The target is a DUF1203 domain-containing protein from Kordiimonas.

Target sequence: MTFVVTGLDAGQFEHLYGLSDDELMAKGARAYVSDAHPGFPCRVQLKDMQPGSRVILLNYAHLDVPTPYNSKHAIFVTDGAVTQTPEPGQVPEILKIRQLVSLRAFDAAHMMVDARVVAGNETADIVRSLFADQQVSYIHAHTAGRGCYLARIDRA

Starting nanobody, numbered sequentially along the chain: QVQLVESGGGLVQPGGSLRLSCAASGFTFSIHSMSWVRQAPGEGFEWVSSIGFEEDTYDGDSAKGRFTTSRDDAKNTLYLQMSNLQPEDTGVYYCATGGSFDDVEKYKSWGQGTQVTVSS

Predicted structure:
């Protein structure tokens, strides 16, 4: 079986690009300049940005559904980020580079039916294992510590 | 104006434990990645661990299974909890920020270091 990891579409965030710090603050967002790699995972580009990149911290509703799992969290998006489309079966840097990643499996009714915390380099194997259960409709990847949303994973 | 001050080093017996602290100032600590680096006598620098903005930790080979890195953003403090210490762990431990954390030559700001000595 094959899977695809999907990043967020840049179009959702283009209204924030190039805004001053004050303009971002008025919209509930904050700009920072990345100081290390890894450490600033961009959810549009599916990678941690190199030091010196302007990144925007914003609140994002990563699971906007009428179930108990409705949720949102702060995420980084690079100022000027461009949408990425990973090849089927490939795990992007944002996941592989993590020492640990939380994989949360949901059914078609948007209820969580399984979860695993695994090394980022084990993501492909564990995703295939989770999708072997036909109850699983999609998977969300989150950081292991603060639980911030990273990416969506679907069967391809 | 970035200041990093390590503390908590000392003499400990093999198998013992020690908790190092790094007090940070002069930057917005909560959004910056932080690293621990060590230097044994007569050796080069060795990356020990890093912790990112989202509290994801990254451990070097020496830290896995024995050391836990954490941060308290309210106190602007980085911690290294070390357990099962061995004589090989003897050295000066530094906290650092900036650059790529597994490439110690790229760090931009360093603390003064704190000595850890593991001996009978």

Every structure and binding effect described here is computed rather than measured.

Might the design with Ile31Val in CDR1 and Phe101Thr in CDR3 be expected to bind the target more poorly?

Result: No; it should bind far better, and it becomes the parent sequence. Val31 rests against the target's Tyr32, as isoleucine does. Thr101 keeps the backbone hydrogen bond to the target's His37 but gives up packing against Pro38. Elsewhere, the binder's Phe53 gains contact with Tyr32. Smaller side chains may let the loops settle more closely, though neither change can be credited alone.

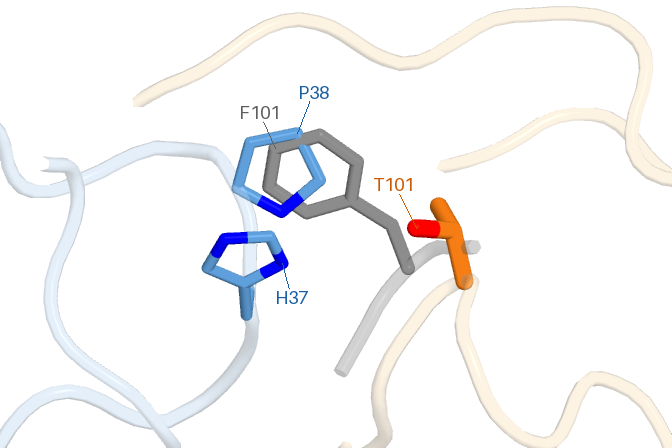
Phe101Thr beside the target's His37 and Pro38, with the old side chain gray, the new one orange and target residues blue. These views use one predicted model apiece and draw its polar contacts as dashes; only those that persist from model to model count as bonds in the text.

After Gly52Arg in CDR2 and Ser100Val in CDR3, does the binder attach better than before?

Result: No, it is predicted to attach far less well. In the parent sequence, Gly52 grazes the target's Gly39, while Ser100 lies at the edge of its His37, Gln50 and Pro51. The variant has no reliable modelled placement. Arginine may be too large for the space a glycine occupies, but valine could also contribute.

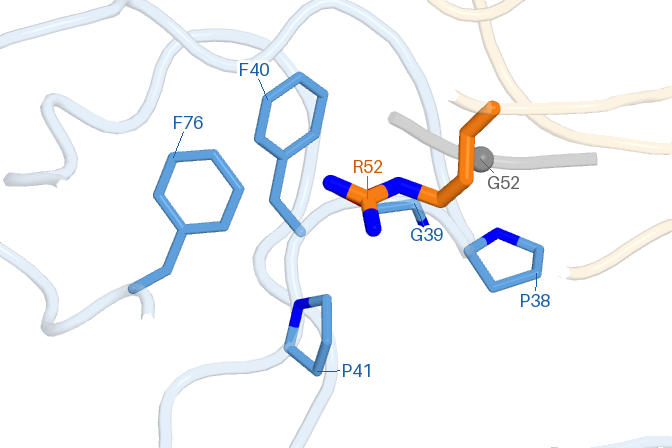
Gly52Arg with the target's Pro38, Gly39, Phe40, Pro41 and Phe76.

Is the design with Glu55Asn and Tyr58Arg, both in CDR2, worth synthesizing for tighter binding?

Result: No, it is predicted to bind much worse. Glu55 forms a salt bridge with the target's Arg146. Tyr58 lies against the target's Pro38, Gly39 and Ile97 and hydrogen-bonds to Asp48 and Arg98. The variant's position is uncertain. Together the changes remove a charge pair and an aromatic ring, and may bring a repelling positive charge near Arg98.

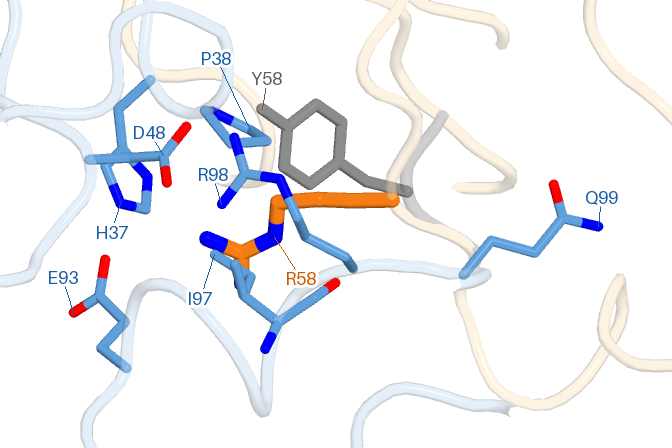
Tyr58Arg overlaid on the parent pose, with target residues including Pro38, Asp48, Ile97 and Arg98.

Would Glu54Asp with Tyr58Leu, both in CDR2, be expected to weaken binding?

Result: Yes, much poorer binding is expected. Glu54 lies along the target's Pro41 and Phe76 and reaches Arg43 for a salt bridge. Aspartate has the same charge but less reach, and leucine lacks the flat ring that Tyr58 lays near the target's Pro38 and Arg98. No dependable complex emerges, and either change could be responsible.

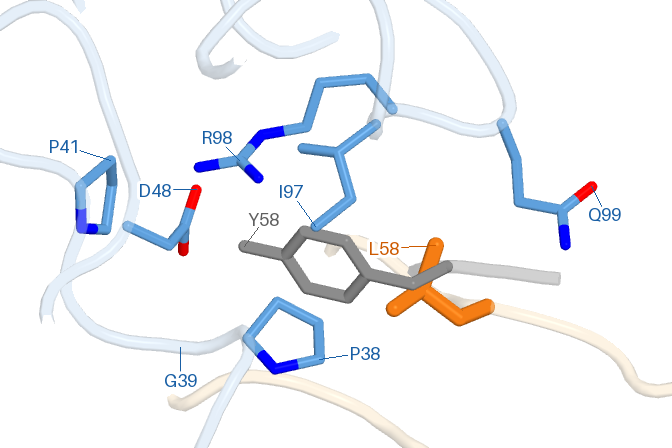
Tyr58Leu with target residues including Pro38, Gly39, Ile97 and Arg98.

Does Tyr58Phe on its own make the binder attach better?

Result: Yes, it is predicted to attach better, and this becomes the parent sequence. Removing the hydroxyl from this CDR2 residue costs the hydrogen bonds to the target's Asp48 and Arg98, but the ring still packs against Pro38, Gly39, Ile97 and Arg98. The binder's Gly99 also gains a backbone hydrogen bond to the target's Asp35. The ring seems to be what matters; the hydroxyl's bonds may not repay the cost of taking it out of water.

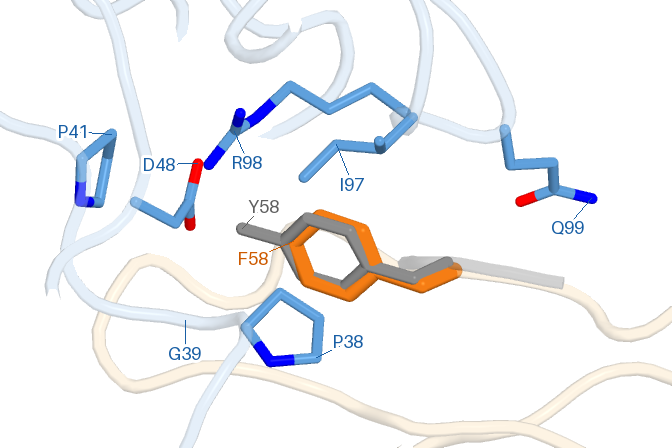
Tyr58Phe with target residues including Pro38, Asp48, Ile97 and Arg98.

If tighter binding is the goal, is Asp59Phe in CDR2 worth making?

Result: Probably not; predicted binding looks about unchanged, so Asp59 stays. Aspartate both touches and hydrogen-bonds to the target's Gln99, whereas phenylalanine only touches it. The bond may be of little value, or the larger surface may make up for it.

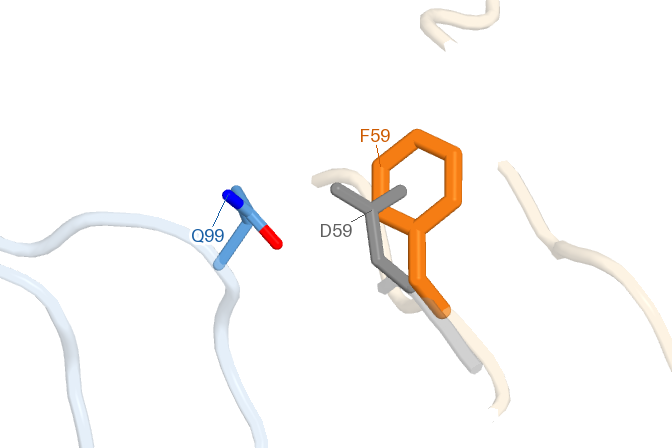
Asp59Phe beside the target's Gln99.

Might the CDR2 pair Ser50Tyr and Gly52Leu be expected to bind more poorly?

Result: Yes, far poorer binding is expected. Ser50 and Gly52 only brush the target's Pro38 and Gly39, respectively, and the enlarged variant cannot be placed with confidence. Light contact need not mean spare room: these residues may suit the site because they are small enough to let the target's loop approach.

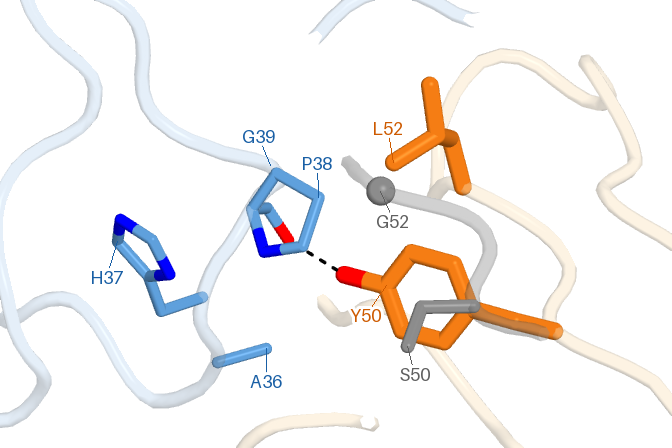
Ser50Tyr and Gly52Leu with the target's Ala36, His37, Pro38 and Gly39.

With Gly52Pro in CDR2 and Gly99Leu in CDR3, does the binder hold the target better?

Result: No, its predicted hold is much weaker. Pro52 now presses on the target's Gly39, and Leu99 on Ala36 and Pro38. However, the backbone hydrogen bonds from Gly99 to the target's Asp35 and His37 disappear, as does the contact between the binder's Phe53 and the target's Leu57. The added packing appears to be a poor trade for close backbone pairing, although the two changes are not separated.

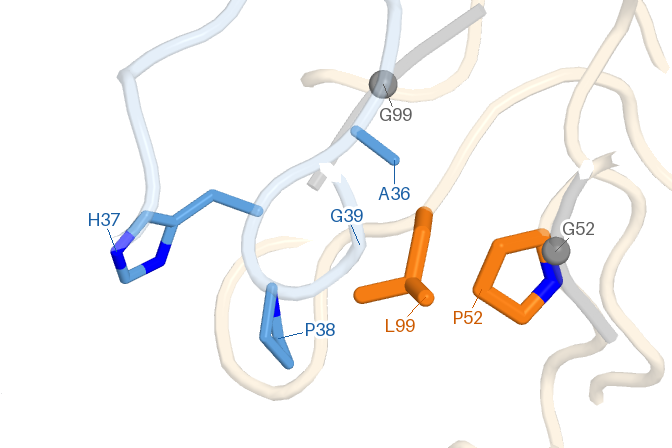
Gly99Leu and Gly52Pro with the target's Ala36, His37, Pro38 and Gly39.

Is Phe53Arg in CDR2 worth synthesizing in pursuit of tighter binding?

Result: No, it is predicted to bind worse. Phe53 sits among the target's Tyr32, Phe40, Leu57 and Phe76, a hydrophobic patch formed largely by strands. Of these, arginine keeps only Phe76, while gaining a backbone hydrogen bond to the target's Arg146. The binder's Glu54 also loses its packing. A flexible, charged side chain probably fills this patch less well than a ring.

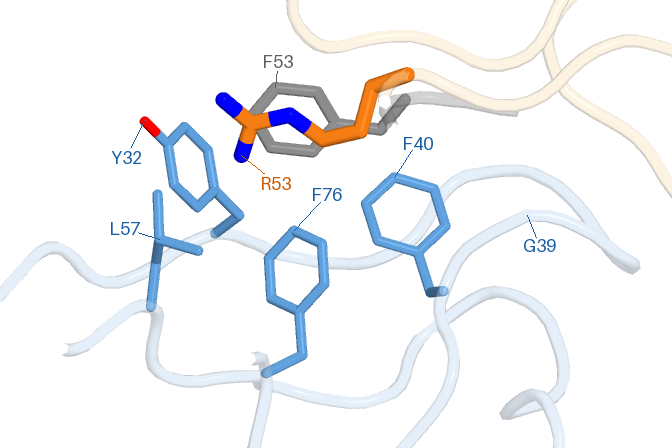
Phe53Arg with the target's Tyr32, Gly39, Phe40, Leu57 and Phe76.

Should Ser50Met with Phe53Leu, both in CDR2, be expected to give poorer binding?

Result: Yes, poorer binding is expected. Met50 makes fuller contact than serine, against the target's His37 and Pro38. Leu53 gains a backbone hydrogen bond to the target's Arg146 but retains only Phe40 from the hydrophobic patch, and the binder's Ser33 loses its bonds to the target's Asp35 and Pro38. Leucine may be too small to span the patch, or methionine may displace the loop.

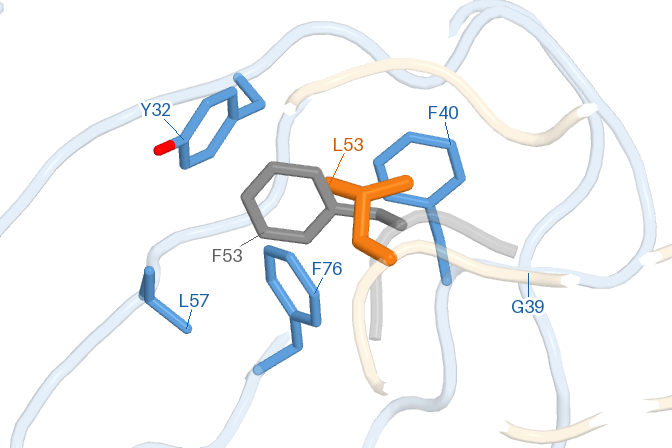
Phe53Leu with the target's Tyr32, Gly39, Phe40, Leu57 and Phe76.

After Ser33Ala in CDR1 and Glu55Ala in CDR2, does the binder attach better than before?

Result: Yes, it is predicted to attach better, and both changes enter the parent sequence. Ala33 keeps the backbone hydrogen bond to the target's Asp35 but loses serine's bond to the Pro38 backbone. Ala55 still touches the target's Arg146, without the salt bridge. Meanwhile, the binder's Phe53 gains a backbone hydrogen bond to the target's Gly39. Trimming these side chains may allow a snugger fit. Which one helps is unknown, but neither lost polar interaction appears essential.

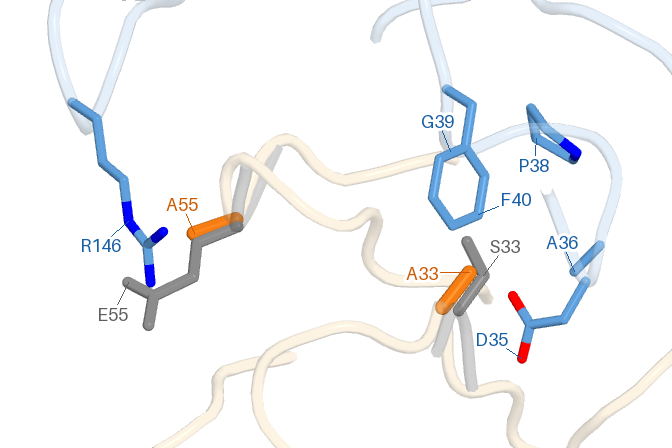
Ser33Ala and Glu55Ala with target residues including Asp35, Pro38 and Arg146.

Is the Ala55Phe design worth making for a tighter binder?

Result: No, it is predicted to bind worse. At this CDR2 position, alanine and phenylalanine both lie against the target's Arg146. A ring can stack well on arginine, yet it finds no new partner here, and the contacts do not explain the decline.

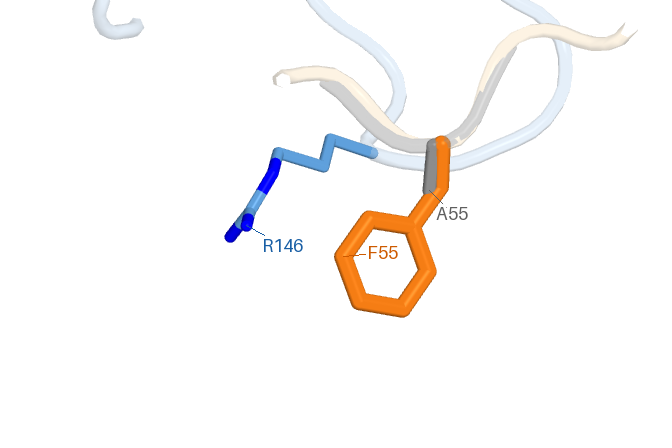
Ala55Phe beside the target's Arg146.

Might Phe53Asp in CDR2 with Thr101Asp in CDR3 be expected to bind more poorly?

Result: Yes, far poorer binding is expected. In the parent sequence, Phe53 fills the hydrophobic patch, and Thr101 bonds to the backbone of the target's His37 and by now also touches Pro38. The variant has no trustworthy pose. Burying a charge in place of the Phe53 ring is a plausible cause, though Asp101 may add to the loss.

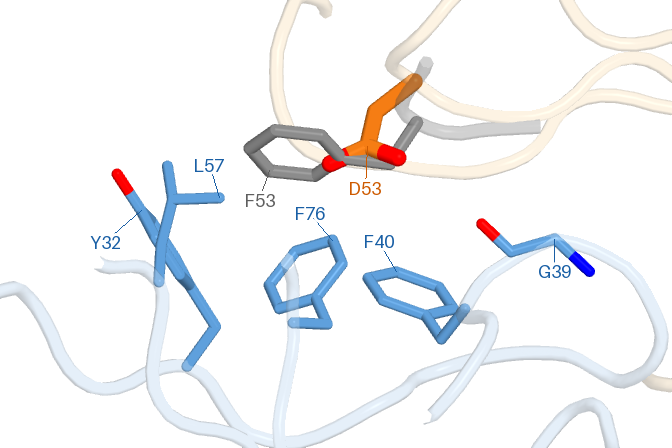
Phe53Asp overlaid on the parent pose, with the target's Tyr32, Gly39, Phe40, Leu57 and Phe76.

Does Thr97His in CDR3 improve the binder's attachment?

Result: No, predicted attachment is about as before, and Thr97 is kept. Threonine hydrogen-bonds to the target's Asp35, while histidine only skims it. That bond seems to add little, perhaps because the binder's His32, Ala33 and Gly99 also engage Asp35.

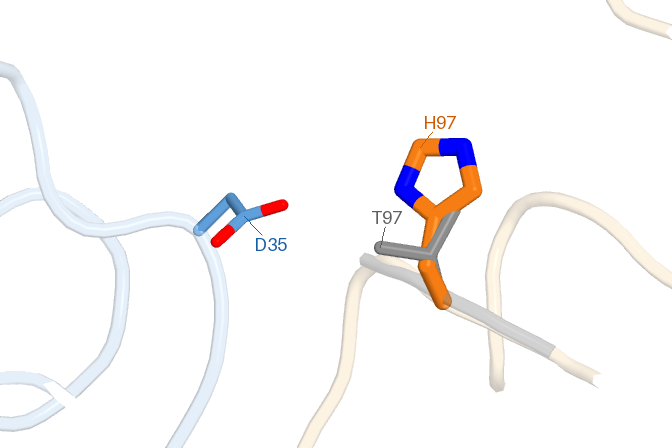
Thr97His beside the target's Asp35.

For tighter binding, is the design with Ala33Lys in CDR1 and Phe53Ile in CDR2 worth synthesizing?

Result: No, it is predicted to bind much worse. Ala33 sits close enough to the target's Asp35 for a backbone hydrogen bond, and Phe53 spans the patch from the target's Tyr32 to Phe76. The variant cannot be reliably positioned. Lysine may crowd the loop despite the nearby negative charge, and branched isoleucine may cover the patch poorly.

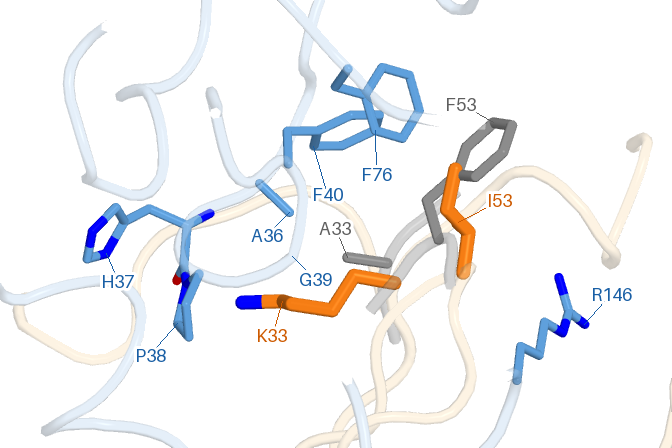
Phe53Ile and Ala33Lys with target residues including Pro38, Gly39, Phe40 and Phe76.

Would Glu54Asp alone be expected to weaken binding?

Result: Yes, much weaker binding is expected. In CDR2, Glu54 packs against the target's Pro41, Phe76 and Cys148 and forms the salt bridge with Arg43. Aspartate, one methylene shorter, loses the bridge and only grazes Pro41, Thr143 and Arg146. The binder's Ala33 and Phe53 lose hydrogen bonds too. Reach apparently matters as well as charge. This change could also account for the earlier Glu54Asp and Tyr58Leu result, leaving leucine's own effect unknown.

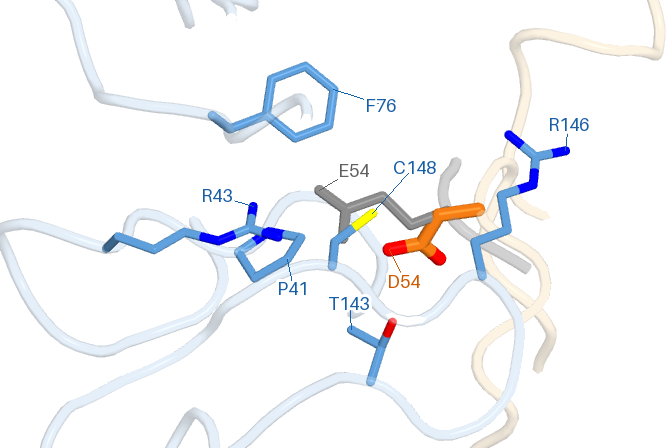
Glu54Asp with the target's Pro41, Arg43, Phe76, Thr143, Arg146 and Cys148.

Does the binder attach better after Asp56Thr and Asp59Asn in CDR2?

Result: No, it is predicted to attach far less well. Asp56 forms a salt bridge with the target's Arg98 and touches Thr143, while Asp59 hydrogen-bonds to the target's Gln99. With both charges removed, no convincing complex is found. Since Asp59Phe makes little difference, the lost Asp56 bridge is the likelier cause, though it is not tested alone.

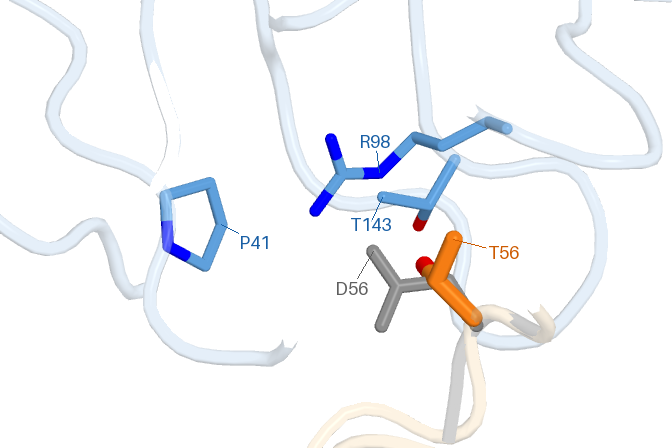
Asp56Thr overlaid on the parent pose, with the target's Pro41, Arg98 and Thr143.

Is Thr97Tyr in CDR3 worth making if the aim is tighter binding?

Result: Probably not; predicted binding is about the same, and the change is not kept. Tyrosine trades threonine's hydrogen bond to the target's Asp35 for a glancing contact, and the binder's Ala33 loses its backbone bond to that residue. As with histidine, the position seems to tolerate a ring without profiting from it.

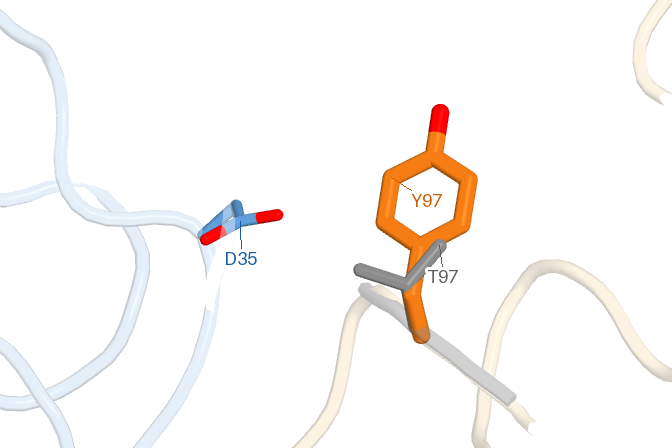
Thr97Tyr beside the target's Asp35.

The best design overall carries Ile31Val, Ser33Ala, Glu55Ala, Tyr58Phe and Phe101Thr. It is predicted to bind far better than the starting nanobody, with moderate confidence in the modelled interface.

Final sequence: QVQLVESGGGLVQPGGSLRLSCAASGFTFSVHAMSWVRQAPGEGFEWVSSIGFEADTFDGDSAKGRFTTSRDDAKNTLYLQMSNLQPEDTGVYYCATGGSTDDVEKYKSWGQGTQVTVSS

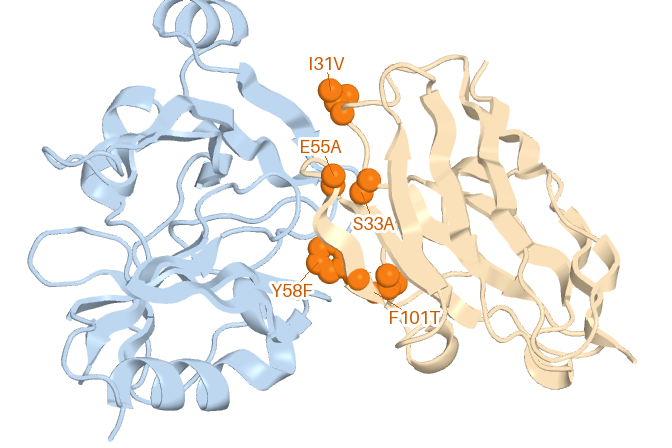
The whole final complex, with the target pale blue, the binder pale orange and side chains that differ from the start as orange spheres.

The predictions favor a binder whose CDR2 carries most of the interface. Phenylalanine at binder position 53 covers the target's Tyr32, Phe40, Leu57 and Phe76, and another at 58, preferred over tyrosine, lies against Pro38, Gly39, Ile97 and Arg98. Position 54 needs the length of glutamate to reach the target's Arg43, and Asp56 is probably worth keeping opposite Arg98.

Around the target's loop from Asp35 to Gly39, the predictions favor backbone hydrogen bonds and small binder residues: Ala33, Ser50, Gly52, Gly99 and Thr101, although that evidence comes from paired changes. Binder positions 59 and 97 tolerate the replacements tried, and alanine does better than phenylalanine at 55. The changes to avoid are shortening Glu54, replacing the Phe53 ring and adding bulk against that loop.